# Mutations in a minibinder against a nitrate/nitrite response regulator

The target is a nitrate/nitrite response regulator protein from Micrococcales, possibly a single domain of it. The site is largely helical, with a hydrophobic patch (V53, V90, A93, L94), a neighbouring loop (G56 to S58) and charged residues around them, including E55, E70, R89, E97 and R98.

Target sequence: MRAVAGGDAVLAPRVARFVVAHVASSRVGEETVGARHALAQLTDRERDIAGLVAEGLSNADIAQRVYVSEATVKTHLGRVMTKLGLANRVQVALLVERAR

Starting binder, 91 residues: PSLAERRLESKVQLFREFHAVFKKLYQKYRASSDPKSRAESRDFMREGFPEFRRLAREILRESRDPAVVAEVRRIEAEIEALARDVGIPLN

Co-folded model of the target and the binder:
């Protein structure tokens, strides 16, 4: 008899609606999952370079960090942008930031 | 929430992400003594600045929430000051 008190049942649906509304208004969770899904489509090298772009490193700094030429960094970044439909490296950084 | 409300919430979240990215770029600019690295950080910020300003204008046009408006104006003013410090035109 204890779990079916009318007051508990009424409060439970109201609380559930309130929680669902807060979750629905928190689009960050859905957008974060979407951003992570997009990044998962990159190769490991592409994902590494995208992460370093998001940390604000220049192409020269990235090239030095991962032991390739700047031209190679630009090539990888171009592939990242093409695969993800992004126009520039700022949008790459924004996508990585969302995924965090 | 309505479709319009969800779109606006998404824009505000994107604007906050812009804020975080710009702060990282500025920190890298300030931390570097290498002229090439500093120029690349500035150019990275410059590349994103028009979209950042457009997004701020869209949010300010669409939002009726005073707290959101105040946040966007504060962030916009902060980032414009950073842009000026690194030499990005604000026109």

The binder presents helices 1 and 2 to this site. All structures are computed, and each effect comes from comparing predictions, with no laboratory measurement. Each mutant is compared with the baseline, the best design up to that point, and mutated positions always belong to the binder.

## L14Y+E17Y

L14Y+E17Y gives a large predicted loss. In a shifted pose, Y14 still rests against target L94, but Y17 gives up the glutamate's salt bridge to target R98 and its packing on E97. The ring still touches R98, though it offers no complementary charge.

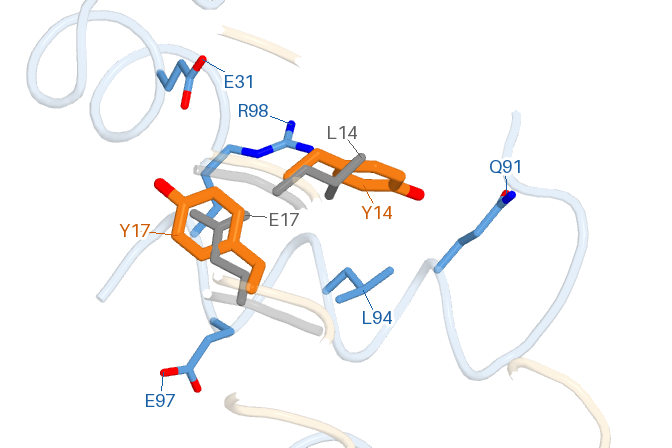
L14Y and E17Y near target L94, E97 and R98, with old side chains gray, new ones orange and target residues blue. Dashes in these pictures mark polar contacts in a single prediction; the discussion ignores those that don't recur across predictions.

## E17H+F18L+K24L+K36V

E17H+F18L+K24L+K36V ranks far worse, and no reliable complex emerges. The mutations remove the charges that pair E17 with target R98, K24 with E55 and E97, and K36 with E70. They also shrink the side chain covering target V90 and L94, so several causes are plausible.

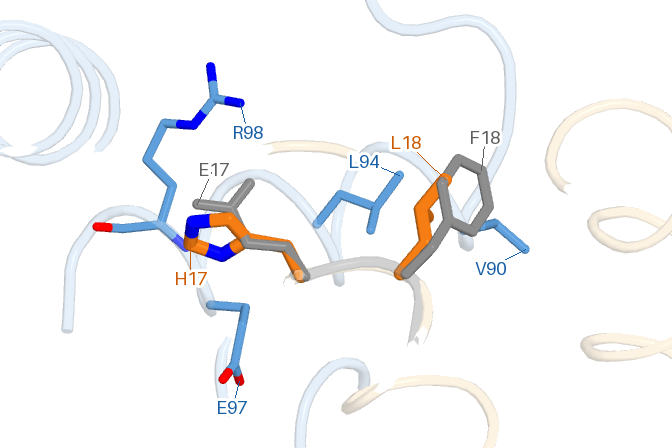
E17H and F18L on the baseline pose, near target V90, L94 and R98.

## L14D+E17K+F18V+F44G

With L14D+E17K+F18V+F44G, the modelled interaction gets much weaker and the binder's placement becomes uncertain. Binder L14, F18 and F44 normally cover the hydrophobic patch. Charging one and truncating the others probably strips that cover, while K17 would face the like charge of target R98.

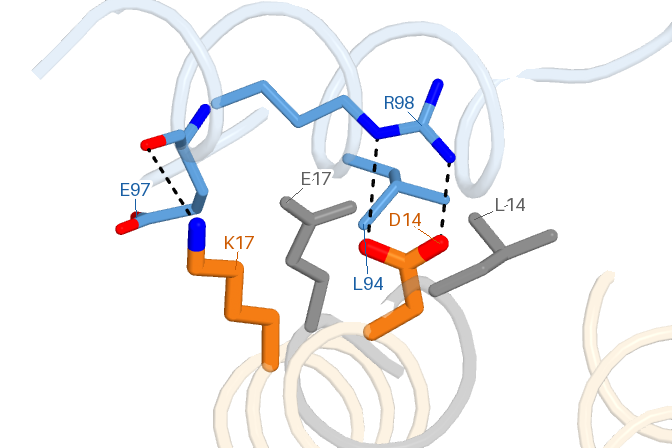
L14D and E17K near target L94, E97 and R98.

## S10D+F44L

S10D+F44L underperforms badly in silico, without a dependable binding mode. Leucine may be too small to replace the F44 ring against target V53, R89 and V90. Aspartate would also turn the S10 hydrogen bond to target E31 into an encounter between two acids.

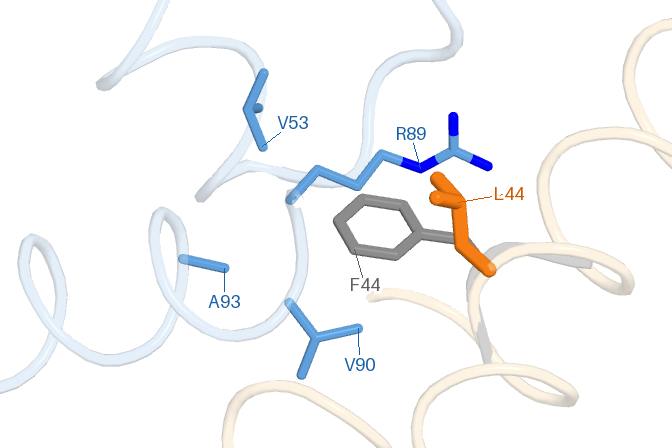
F44L on the baseline pose, near target V53, R89 and V90.

## E17R+A20L

E17R+A20L is predicted to bind far worse, and its orientation is unresolved. Arginine reverses the charge that pairs with target R98. Leucine may additionally crowd target E97, against which the small A20 side chain sits.

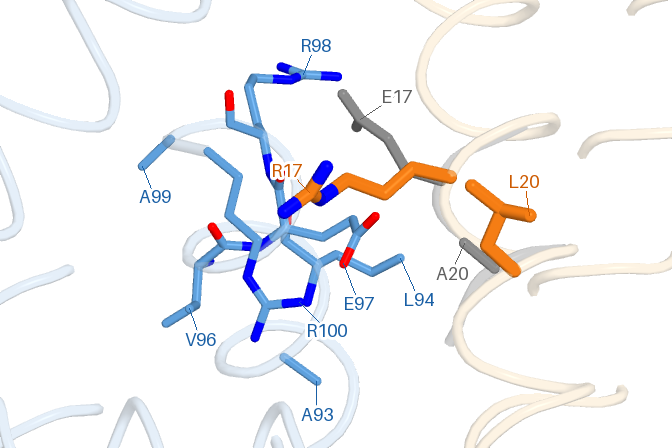
E17R and A20L on the baseline pose, near target E97 and R98.

## L14F+L25F

A large predicted loss follows L14F+L25F, with no trustworthy docking. The leucines lie against target L94 and G56, respectively. Both replacements remain hydrophobic, which suggests that the rigid, bulkier rings fit poorly at one or both positions.

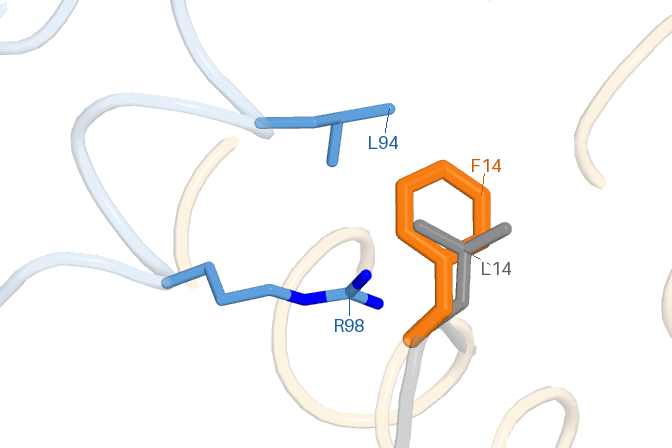
L14F on the baseline pose, near target L94 and R98.

## E40R+D43Q+F44Y+G48N

E40R+D43Q+F44Y+G48N ranks far below the baseline and cannot be placed reliably. Binder E40 hydrogen-bonds to target S58 and the N59 backbone, an acceptor role that arginine cannot fill. Y44 would bring a hydroxyl to a largely nonpolar contact. Binder D43 has no persistent partner, and G48 only grazes target V90.

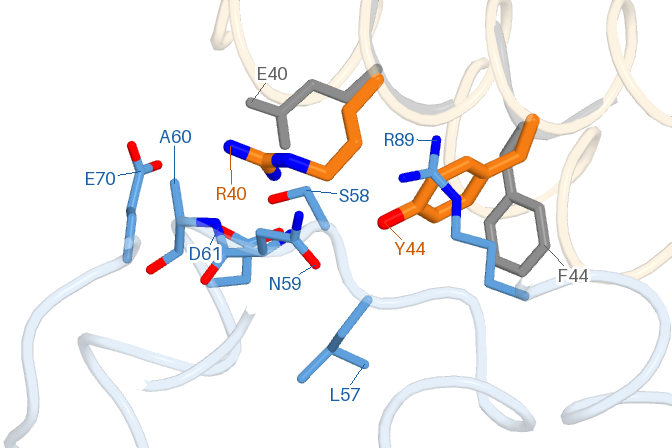
E40R and F44Y on the baseline pose, near target S58, N59 and R89.

## E17D+K24V

E17D+K24V yields a predicted gain and becomes the baseline. The shorter D17 keeps the salt bridge to target R98, although its charge now lies close to E97. V24 packs against target E55, giving up the lysine's salt bridges to E55 and E97 but also its proximity to the positive R100.

As the pose shifts, binder Q13 meets target R98 and binder L25 loses its packing on G56. The benefit may come from this reseating, and cannot be assigned to either mutation alone.

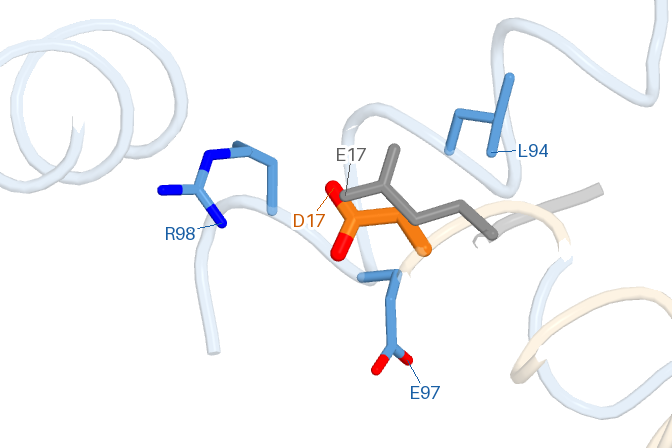
E17D near target L94, E97 and R98.

## E9M+L25N+F44Y+E62R

For E9M+L25N+F44Y+E62R, the modelled interaction is much weaker, with no settled arrangement. Binder E9 and E62 lack consistent target contacts, and L25 now only brushes G56. Suspicion therefore falls on the hydroxyl of Y44 near target V53 and V90, though asparagine could also destabilize helix 1.

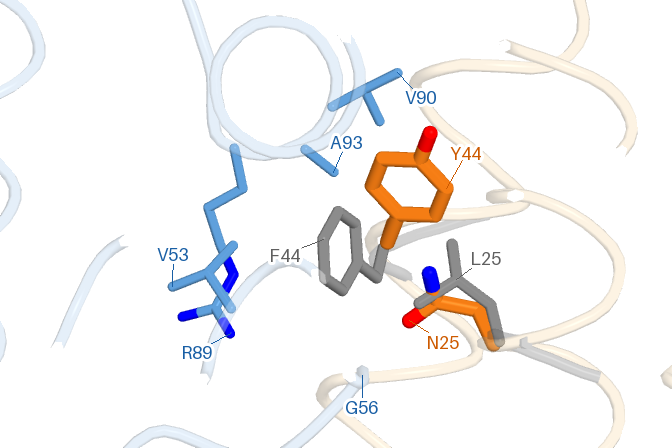
L25N and F44Y on the baseline pose, near target V53, G56 and V90.

## A4L+F18Y+V21K+E47D

A4L+F18Y+V21K+E47D underperforms in silico. The pose moves and new polar contacts form: Y18 hydrogen-bonds to target N88 and Q91, K21 pairs with E97, and D47 bonds to the R89 backbone. Position 4 stays off the interface.

However, binder positions 14, 18 and 21 all leave target L94, which binder D17 now touches. The added polar contacts apparently fail to compensate for the lost hydrophobic cover.

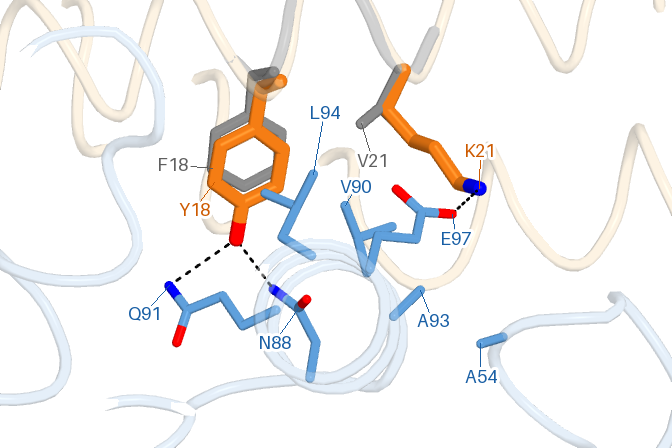
F18Y and V21K near target N88, Q91, L94 and E97, with the old binder overlaid on the new pose.

## R6Y+D65T

R6Y+D65T is predicted to bind much worse, and no convincing complex forms. Tyrosine removes a potential repulsion between binder R6 and target R27, while D65 sits in a binder loop with no regular target partner. The contacts do not explain this result.

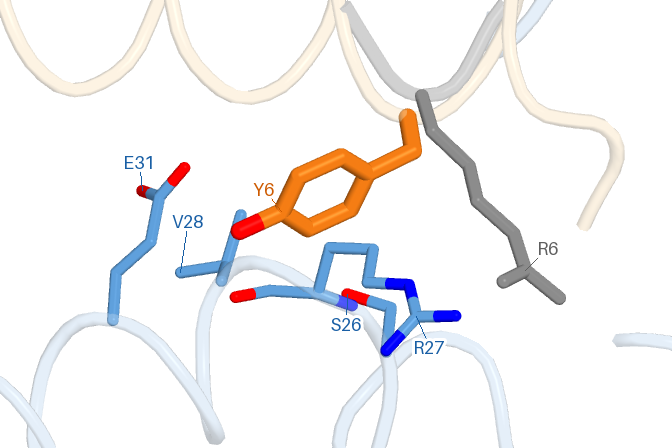
R6Y on the baseline pose, near target S26, R27 and E31.

## E5M+F18A+V21S+V24M

E5M+F18A+V21S+V24M brings a large predicted loss and an ill-defined pose. Alanine and serine would withdraw much of the nonpolar surface that F18 and V21 lay over target V90, A93 and L94, a likely cause. M24 also adds bulk beside target E55, whereas binder E5 has no stable contact to lose.

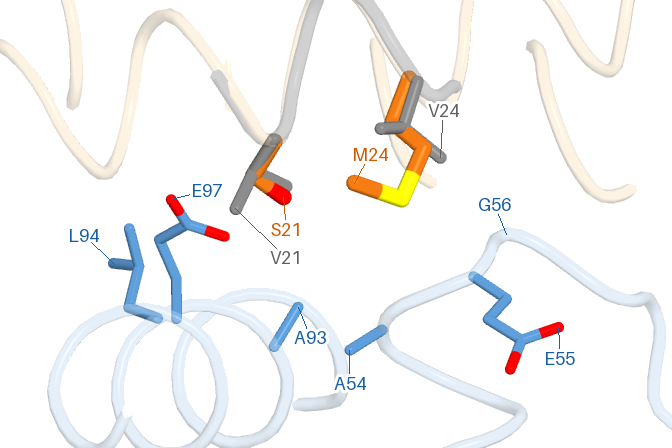
V21S and V24M on the baseline pose, near target E55, A93 and L94.

## F18M+R61E

F18M+R61E ranks far worse, leaving the binding mode in doubt. Of the two original residues, only F18 consistently touches the target, at V90 and L94. Flexible methionine may be a poor substitute for its flat ring, although the charge reversal in helix 2 could act indirectly.

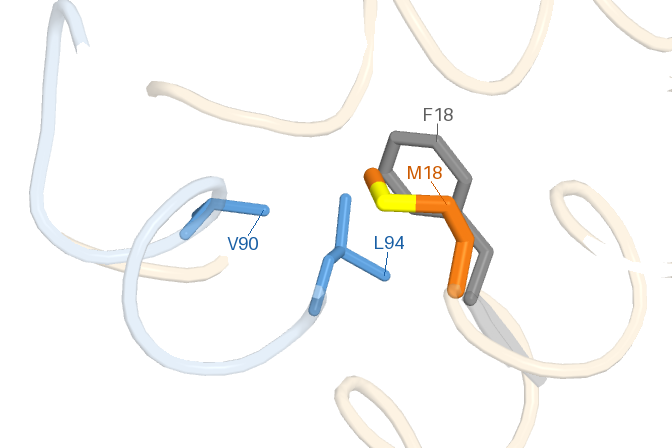
F18M on the baseline pose, near target V90 and L94.

## E9R+D17Y+V24H+E51K

E9R+D17Y+V24H+E51K greatly weakens the modelled interaction, and the binder finds no reliable position. Tyrosine again removes the acid facing target R98. H24 changes the packing against target E55, and K51 replaces a hydrogen-bond partner of Q91. Position 9 has no lasting contact in the baseline.

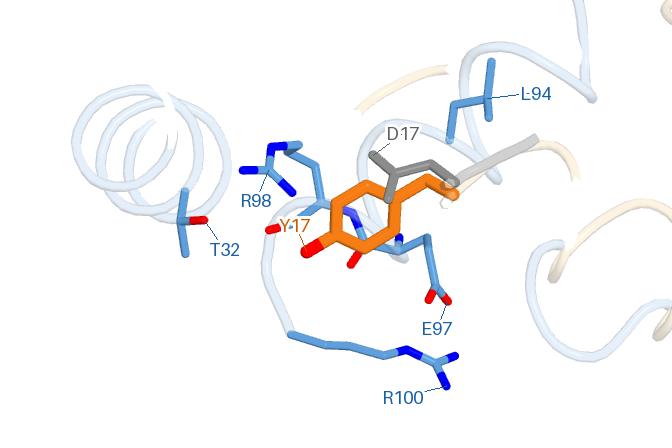
D17Y on the baseline pose, near target L94, E97 and R98.

## V24K+L25R+K36R+M45L

V24K+L25R+K36R+M45L outperforms the baseline by a wide margin in silico and replaces it. The restored K24 forms a salt bridge with target E97. Where leucine scarcely reached G56, R25 packs against it and hydrogen-bonds to the target V53 backbone, despite the nearby positive R89. R36 preserves the pairing with target E70, and L45 makes no steady contact.

The pose adjusts so that binder V21 gains target E97, E40 packs against N59, and F44 exchanges V53 for A93, while F18 leaves V90. The long arginine at 25 plausibly anchors this arrangement, but its contribution is not isolated.

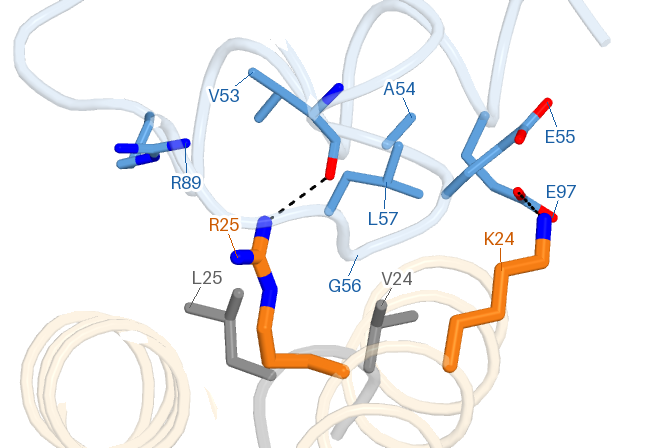
V24K and L25R near target V53, G56, R89 and E97.

## R25L+V68G

R25L+V68G is predicted to bind far worse. L25 still packs on target G56 but cannot hydrogen-bond to the V53 backbone. Binder F44 slips from target A93 back to V53 and K24 touches E55, while V21 loses L94 and E40 loses its packing on N59. This supports an anchoring role for R25, although glycine at 68, away from the interface, may also destabilize helix 3.

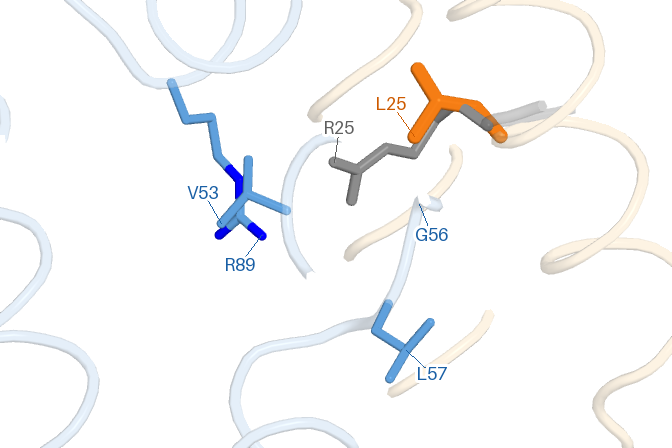
R25L near target V53, G56 and R89.

## R6N+S10H+R25S+E47Y

The mutant R6N+S10H+R25S+E47Y shows a large predicted loss, with no credible docking. Serine is probably too short to reach the target V53 backbone as R25 does. The other mutations alter residues that contact target S26 (binder R6), H22 and E31 (S10), and N88 and V90 (E47).

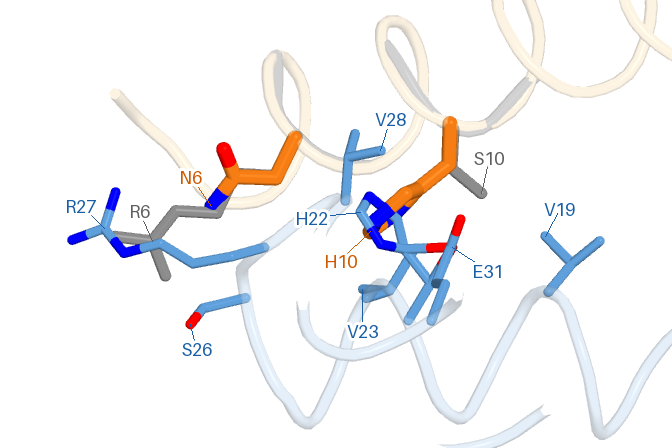
R6N and S10H on the baseline pose, near target H22, S26 and E31.

## A20Q+E40D+F44E+E47G

A20Q+E40D+F44E+E47G ranks much worse and leaves the complex undefined. E44 would put a charge where the ring packs on target R89, V90 and A93. The shorter D40 may miss the N59 backbone and the R89 salt bridge that E40 now makes. G47 removes the side chain lying against target N88 and V90, and Q20 may crowd E97.

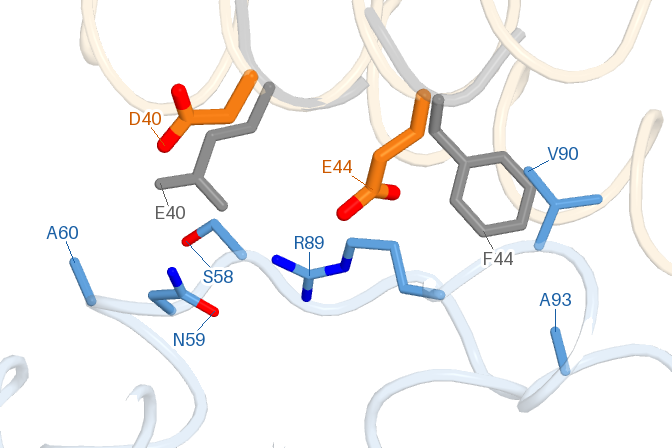
E40D and F44E on the baseline pose, near target N59, R89 and V90.

## Final design and interface preferences

The best design carries E17D+L25R+K36R+M45L, with position 24 back at its original lysine. It is predicted to bind far better than the starting binder, with a confidently modelled interface.

Final binder: PSLAERRLESKVQLFRDFHAVFKKRYQKYRASSDPRSRAESRDFLREGFPEFRRLAREILRESRDPAVVAEVRRIEAEIEALARDVGIPLN

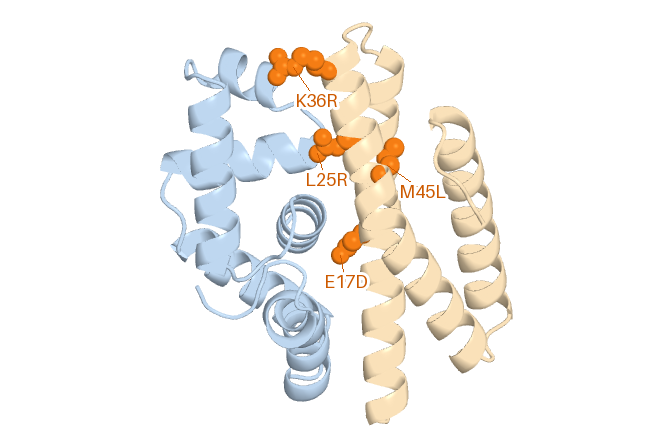
The final complex, with the target pale blue, the binder pale orange and side chains that differ from the start as orange spheres.

Every mutant combines several mutations, so preferences at single positions are inferences. The predictions favor a hydrophobic centre, with binder L14, F18 and V21 over target L94, and F44 against R89, V90 and A93. Phenylalanine appears best at 18 and 44, since every mutant replacing either ranks worse, even with tyrosine or another nonpolar residue.

Around this centre, the predictions favor an acid at binder position 17 for target R98, a small residue at 20 beside E97, and a positive residue at 36 for E70. Lysine at 24 pairs with target E97, although valine there also appears in an improved design. Along the target loop, they favor arginine at 25 to reach the V53 backbone, and glutamate at 40 to engage N59 and R89.

The predictions argue against removing or reversing the charge at 17, placing aromatic rings at 14, and trading hydrophobic cover of target L94 for polar contacts. A nearby like charge need not be removed by default, since binder R6, D17 and R25 each sit near one in the best design.